Prefoldin subunit 6 from unclassified Amoebophrya offered a site with mixed chemistry: strands with backbone groups available for pairing, hydrophobic side chains on and beside them, and neighbouring helices rich in charge. A 70-residue minibinder had to cover the greasy parts while finding partners, or water, for the polar ones.

Target sequence: MVASSGNARGGGPVSQPSPEVTALATEFRELQKQLQTNYDSRMKLLTQQEENQTVAKEFAILEQDGVVYKLIGPVLVRQNLEDAKGNVDKRLNYIKEELDRADKVIVELEKDLEGKKVKLTDLMSAGGAAAPATQPAK

Starting binder: EEEVISVDEFLRLVANGVINPDRVVLVADEDDDDDVEAVVALLEKRIAKFPPSKRKKLRKVLRKVRRRRQ

Computed backbone of the complex, before any changes:
């Protein structure tokens, strides 16, 4: 490993990472990035789920003489209540399926990330370089 | 079968007791960028044009404004 400018060729407690460590650290950081993207997508789906659940609750409270209007600019368009209920239920089912898929992707990414962390730790205990920090996003 | 009315006409019907605001849900446009706060602000502005004696009843419609996203 060649030291960068201004340094003696040896010395100090700091050593340069091998090409294997550098490549693995890059892969680790890429998985962290993918995981954060998936956490963000999951949070958006949860927000959408809550919003649609609130609409479904309001529709369930309406009796058969209740009226749903859709606001489009300065006008209101009357909606068929049973169709509105059906559309909200379909949307909730879709969101549930998307949450299940997101959860599966997140589990696999977390597993891959942990595997790379273990490999980095093993390689770096021989070399003394610092491992990348990891904290899962919520 | 499909009924289209202006916001101003809707509010007049509520103020006159023709439409029961407790039986109405208003849903914002299905576009992703719909903003319940913008809808509420529009309704508040239009309600302010009515006599004060009618405004309490008219504000009941604000409790039932809902967002629906894709």
């Amino acid at each position: 490993m060649v030291a960068s400018s201004g340094n003696a060729r040896g010395g100090g407690p700091v050593s340069q990472p091998s090409p294997e460590v550098t490549a693995l650290a890059t892969e680790f950081r890429e998985l962290q990035k993918q995981l954060q993207t998936n956490y963000d997508s999951r949070m958006k789906l949860l927000t959408q789920q809550e919003e649609n659940q609130t609409v479904a609750k309001e529709f369930a409270i309406l009796e058969q003489d209740g009226v749903v209007y859709k606001l489009i600019g300065p006008v209101l368009v009357r909606q068929n209540l049973e169709d509105a209920k059906g559309n909200v239920d379909k949307r909730l089912n879709y969101i549930k399926e998307e949450l299940d898929r997101a959860d599966k992707v997140i589990v696999e990414l977390e597993k891959d990330l942990e595997g790379k962390k273990v490999k980095l730790t093993d390689l770096m205990s021989a070399g003394g370089a610092a491992a990348p920090a990891t904290q899962p996003a919520k | 079968e499909e009924e289209v009315i202006s916001v101003d006409e809707f509010l007049r019907l509520v103020a006159n007791g023709v439409i029961n605001p407790d039986r109405v849900v208003l849903v914002a446009d299905e576009d992703d960028d719909d903003d319940v706060e913008a809808v509420v602000a529009l309704l508040e502005k239009r309600i302010a044009k009515f006599p004060p004696s009618k405004r309490k009843k008219l504000r009941k419609v604000l409790r039932k404004v809902r967002r629906r996203r894709q």

All structures and binding outcomes here were computational estimates, and none was measured. Each step was compared with the parent, meaning the best design up to that point.

## Step 1: L26K+R68K

Binder L26, on the second strand, lay against target Y69 and L76, while R68 sat near the like charges of target K70 and R91. With L26K+R68K the design ranked far worse, and no reliable complex was predicted. Putting a charge on a hydrophobic patch was the likelier cause, as R68K kept its charge, but the mutations were not separated.

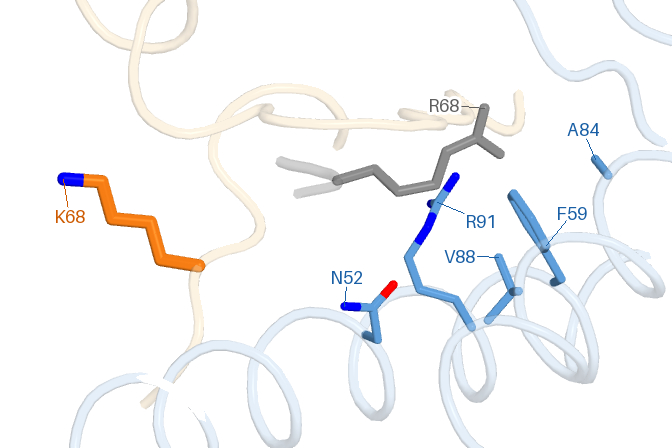
R68K, overlaid on the parent's pose, with the old side chain gray, the new one orange, and target residues including N52, V88 and R91 blue. These views use one predicted model apiece and draw its polar contacts as dashes; only those that persist from model to model count as bonds in the text.

## Step 2: D29G

D29G removed a second-strand side chain from a position that only grazed target K70 and L71. The ranking stayed about level, and the parent was kept. Glycine still brushed L71, and the aspartate had apparently contributed little in this pose.

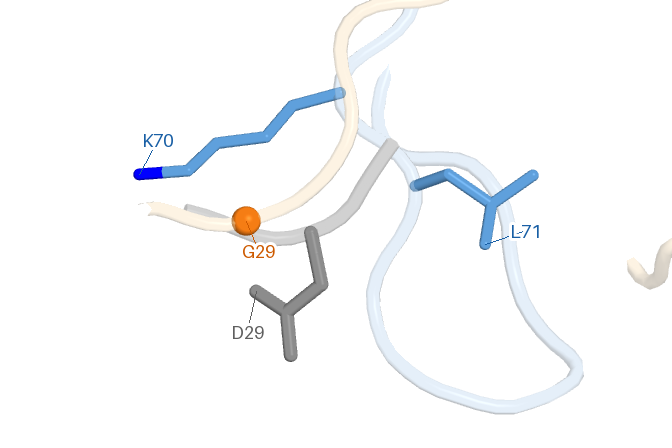
D29G beside target K70 and L71.

## Step 3: R23E+E30G

Binder loop residue R23 touched target E63, formed a salt bridge with D65 and made a backbone hydrogen bond to V67. E30, on the second strand, paired with target K70 and R91. R23E+E30G was expected to hurt binding badly, and left the pose uncertain. Glutamate facing an acidic loop would be repelled, and glycine could not replace the salt bridges of E30, so either might have been responsible.

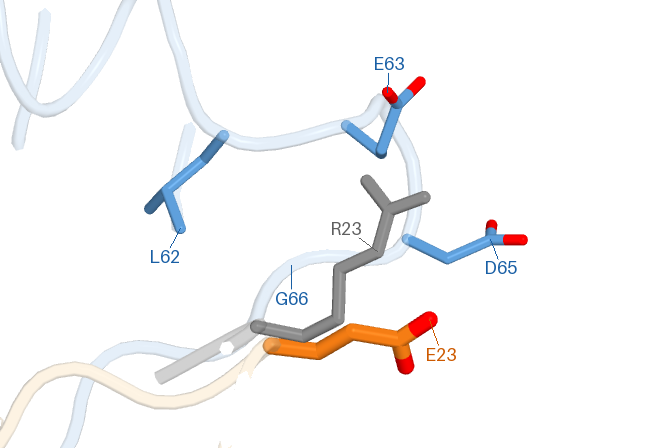
R23E near target L62, E63, D65 and G66.

## Step 4: E3I+I5F

E3I+I5F altered the binder's N-terminal stretch. E3 met target R78 through backbone bonding, packing and a salt bridge, while first-strand I5 rested on Y69 and bonded to the backbone of L76. The variant ranked worse and could not be placed with confidence. The rigid phenyl ring may have crowded the strand pairing, though the lost acid could also have mattered.

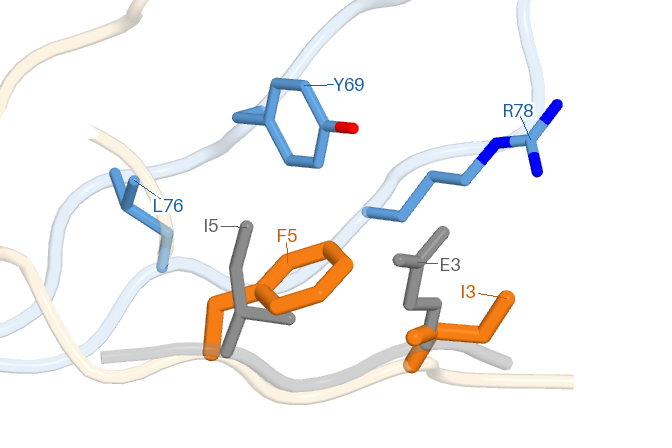
I5F and E3I with target Y69, L76 and R78.

## Step 5: E2I+V27H

Binder E2, in the opening loop, leaned on target V77. V27 packed against F59 while its backbone paired with Y69 and L71. A large drop in rank followed E2I+V27H, with no dependable pose. A polar imidazole probably suited the surface around F59 poorly, although E2I was not ruled out.

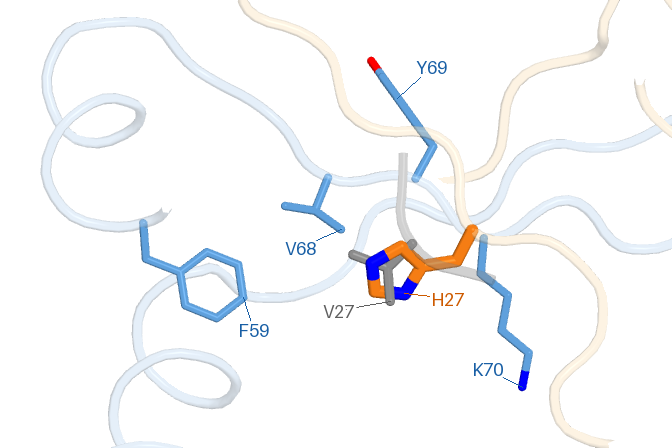
V27H among target F59, V68, Y69 and K70.

## Step 6: E30G+V39T

E30G+V39T changed the binder's partner for target K70 and R91, along with a second-helix valine that covered L71. The pair was expected to hurt, and the binding mode became unclear. Threonine has valine's shape but brings a hydroxyl to a nonpolar contact. E30G had now appeared in two poorer variants, which cast suspicion on it without isolating it.

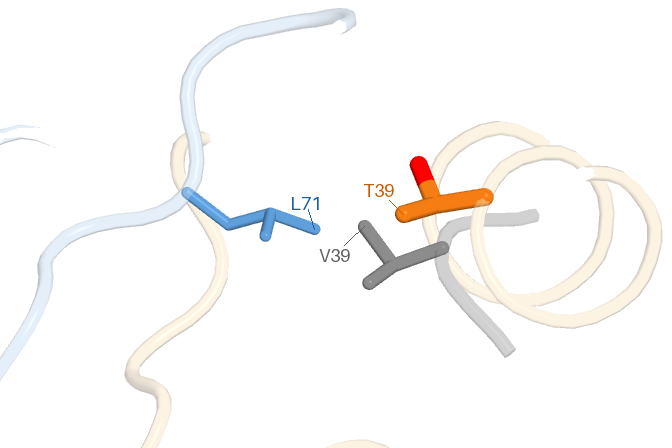
V39T next to target L71.

## Step 7: E2S+V25D

Second-strand V25 nestled against target F59 and L62, with backbone bonds to V67 and Y69, and binder E2 touched V77. E2S+V25D ranked far below the parent and yielded no trustworthy complex. Aspartate was the stronger suspect, because it is costly to bury and favors strands much less than valine does.

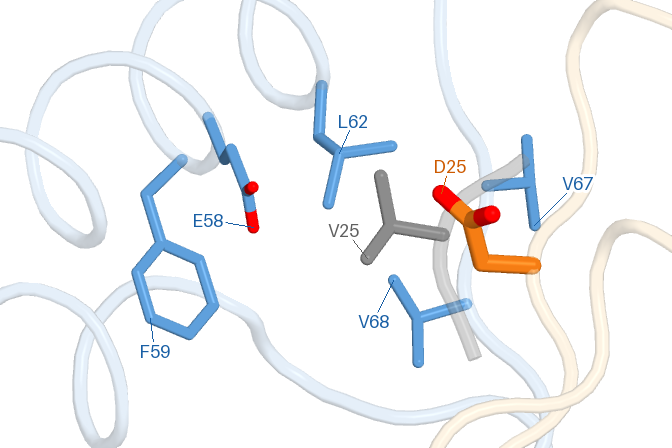
V25D facing target E58, F59, L62, V67 and V68.

## Step 8: I5V+V24K

Binder I5 and V24 both packed on target Y69, from different strands, and I5 also paired with the L76 backbone. I5V+V24K was predicted to hurt severely, and no firm pose emerged. Shortening one side chain and charging the other plausibly stripped the tyrosine of its nonpolar cover.

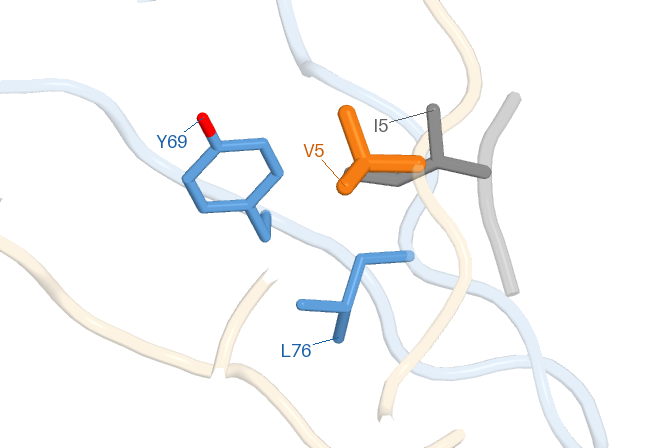
I5V beside target Y69 and L76.

## Step 9: E3L+R69M

E3L+R69M replaced charged residues near opposite ends of the binder. E3 had a salt bridge and a backbone bond to target R78, while R69 had a salt bridge to E51 and a backbone bond to R91. The rank was essentially unchanged, so the parent stayed. L3 kept only the backbone bond, and M69 just skimmed E51. These terminal salt bridges seemed dispensable, which pointed more toward I5F as the trouble in step 4.

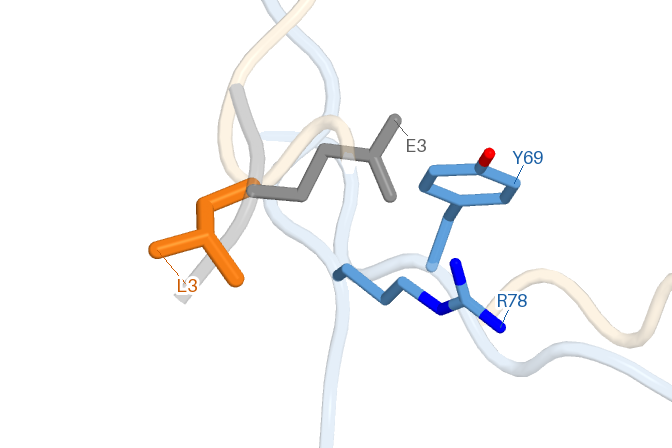
E3L with target Y69 and R78.

## Step 10: V4I+F10L

First-strand V4 sat on target V75 and V77, and F10, in the binder's first helix, covered Y69 and L76. V4I+F10L was expected neither to help nor to hurt, and was not kept. I4 made only glancing contacts and L10 held L76 alone, while binder L26 picked up L71. This part of the interface apparently tolerated some repacking among hydrophobic side chains.

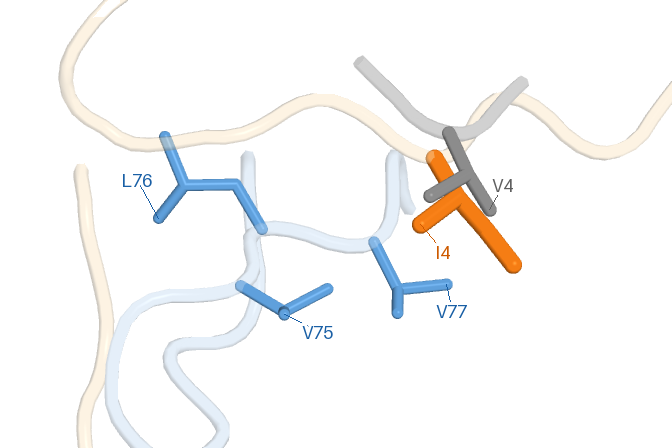
V4I along target V75, L76 and V77.

## Step 11: V27Q+R69Y

V27Q+R69Y changed the binder's strand residue against target F59 and the tail residue that reached E51 and R91. The design ranked worse, with its placement in doubt. Since position 69 had accepted methionine, the polar glutamine at 27 was the more likely culprit, echoing histidine there, though the bulky tyrosine may have contributed.

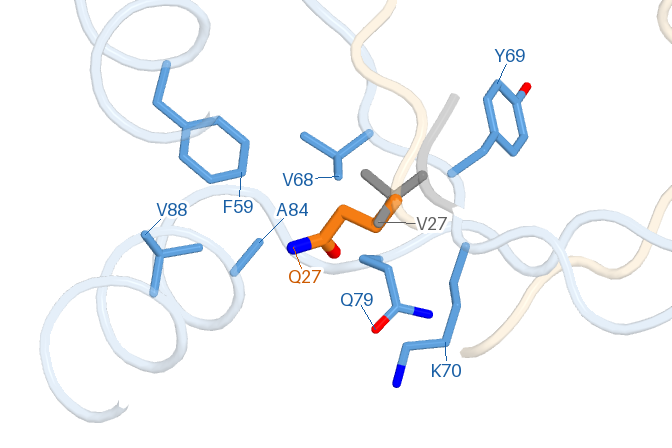
V27Q with nearby target residues including F59, V68, Y69 and K70.

## Step 12: L26I+V27I

L26I+V27I altered neighbours on the binder's second strand. L26 packed on target Y69 and L76, and V27 on F59, with backbone bonds to Y69 and L71. The variant ranked better and became the parent. I27 preserved its predecessor's contacts, whereas I26 touched Y69, L71 and L76 only lightly, so the contacts did not explain the gain. Isoleucine's strand preference at 26 or its extra bulk at 27 might have helped.

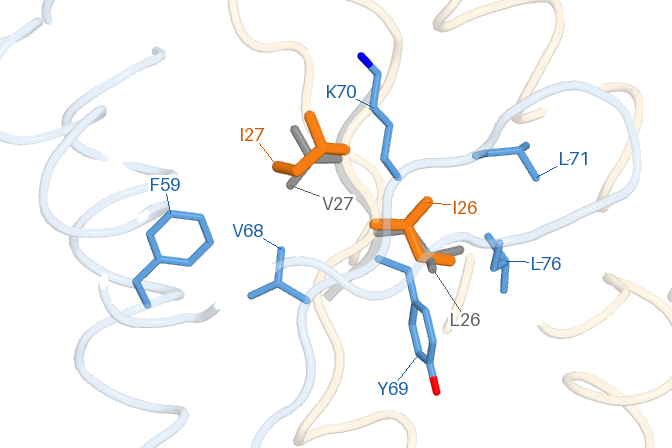
V27I and L26I against target F59, V68, Y69, K70, L71 and L76.

## Step 13: R23K

In the new parent, binder R23 packed on target L62, hydrogen-bonded to the backbones of I61, L62 and V67, and paired with D65. R23K was expected to help and was carried forward. Lysine gave up I61 and L62 but kept the V67 bond and the salt bridge, and now packed on D65. Elsewhere, binder I27 reached V55, and R68 traded its closeness to target K70 for closeness to R91. The slimmer cation may have let the strand settle more comfortably.

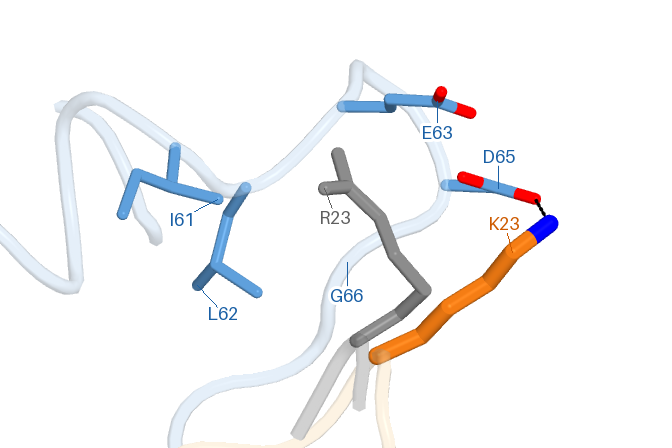
R23K at target I61, L62, E63, D65 and G66.

## Step 14: K23H+R69N

Binder K23 held the salt bridge to target D65, and R69 at this stage simply packed on E51. K23H+R69N ranked much worse. Histidine retained the D65 packing and V67 backbone bond but not the salt bridge, and N69 made only faint contacts with Q48, N52 and R91. Binder E3 also lost its salt bridge to R78. Given the tolerance of R69M, losing the positive charge at 23 was the likelier cause, though it was not tested alone.

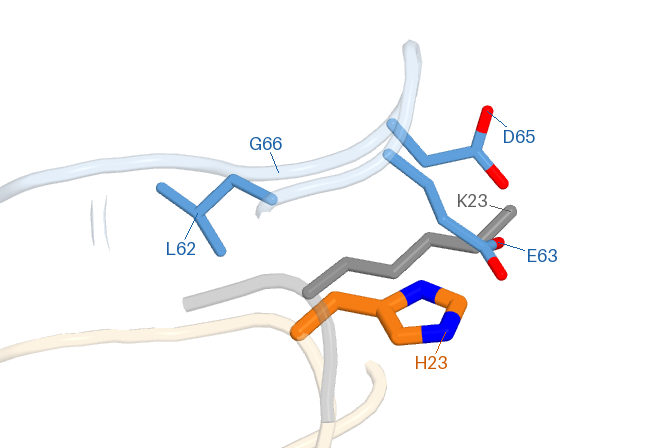
K23H near target L62, E63, D65 and G66.

## Step 15: E2K+F10Y

Binder E2 no longer had a stable target contact, while F10 still lay on Y69 and L76. E2K+F10Y made no appreciable difference to the rank and was set aside. K2 formed a backbone hydrogen bond to Y69, Y10 packed only on L76, and binder E1 gained V67 and R78. As with leucine, position 10 seemed able to give up Y69 while still covering L76.

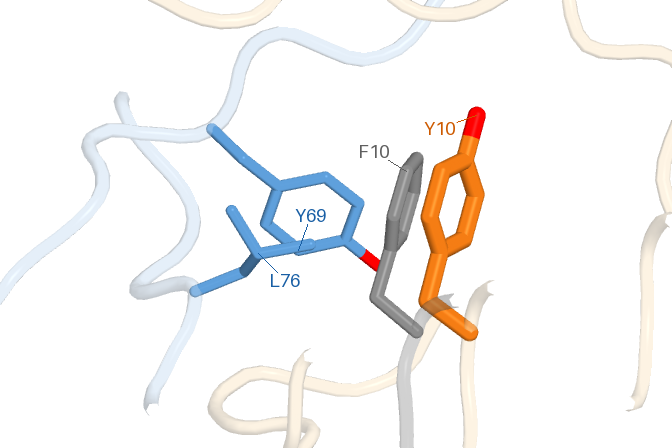
F10Y beside target Y69 and L76.

## Step 16: E2P+D35L

E2P+D35L replaced acids in the binder's opening loop and second helix, neither of which touched the target consistently. This pair was expected to help greatly, and the variant became the parent. P2 only grazed Y69 and R78, and L35 had no lasting contact. Binder E1 gained R78 and R68 gained packing and a hydrogen bond with N52, while E3 lost its R78 salt bridge and V4 left V75.

These shifts did not readily account for so large a gain. Proline may have stiffened the terminus, or leucine may have steadied the helix, but neither could be credited alone.

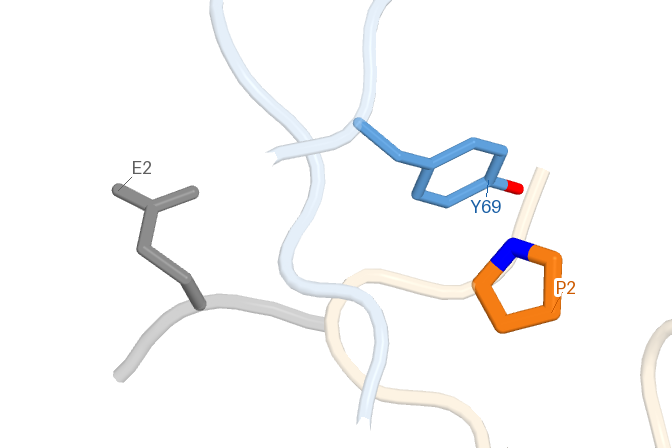
E2P near target Y69, with the old binder superimposed on the new pose.

## Step 17: V25L

V25L lengthened a binder side chain that packed on target E58, F59 and L62, at a position whose backbone paired with V67 and Y69. It ranked on a par with the parent and was not adopted. Leucine kept the backbone bonds and the E58 and F59 contacts but lost L62, and binder K64 lost its salt bridge to E58. The site appeared to accept a larger hydrophobe without rewarding it.

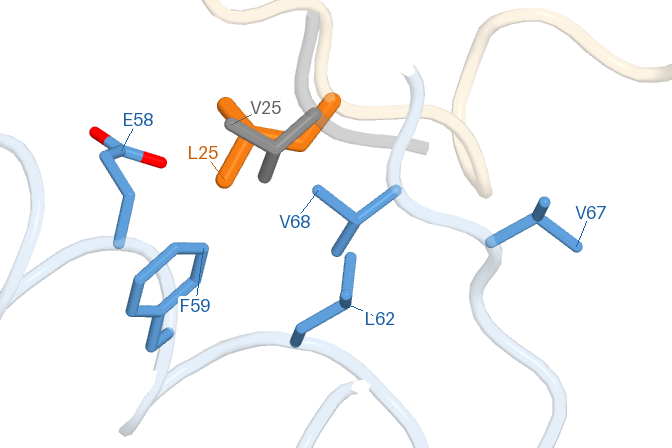
V25L facing target E58, F59, L62, V67 and V68.

## The final design

The best design came from step 16 and carried E2P+R23K+L26I+V27I+D35L. It ranked far better than the start, and its interface was predicted with confidence.

Final binder: EPEVISVDEFLRLVANGVINPDKVVIIADEDDDDLVEAVVALLEKRIAKFPPSKRKKLRKVLRKVRRRRQ

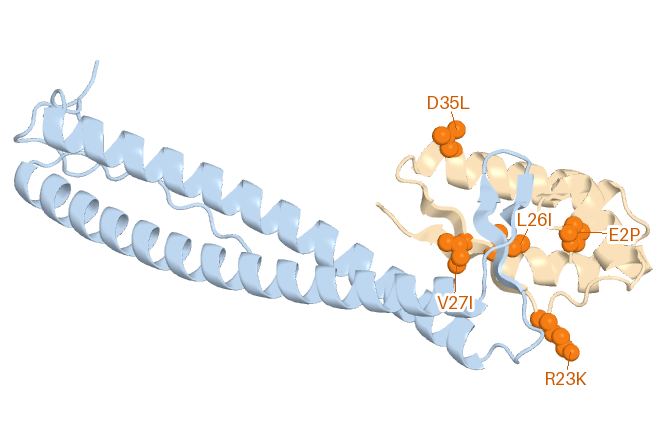
The final complex, with the target pale blue, the binder pale orange and the side chains that differ from the start as orange spheres.

## What this target wants

The predictions favored backbone pairing along both target strands: binder positions 23, 25 and 27 with target V67, Y69 and L71, and positions 3, 5 and 7 with R78, L76 and P74. Nonpolar side chains covered that framework. Valine or leucine at 25 and isoleucine at 27 faced target F59, binder I5, F10, V24 and I26 covered Y69 and L76 between them, and V39 met L71. Position 10 was accommodating, accepting leucine or tyrosine.

At the rim, the predictions preferred a positive charge at binder position 23 opposite target D65, with lysine ahead of arginine. The salt bridges from positions 3 and 69 looked optional, and proline at 2 with leucine at 35 was favored as a pair.

The main thing to avoid was a charged or polar side chain at binder positions 24 to 27. Every such variant ranked worse or far worse, although each carried a second mutation. Similar paired evidence argued against acid or histidine at 23, glycine at 30, threonine at 39, and phenylalanine or valine at 5.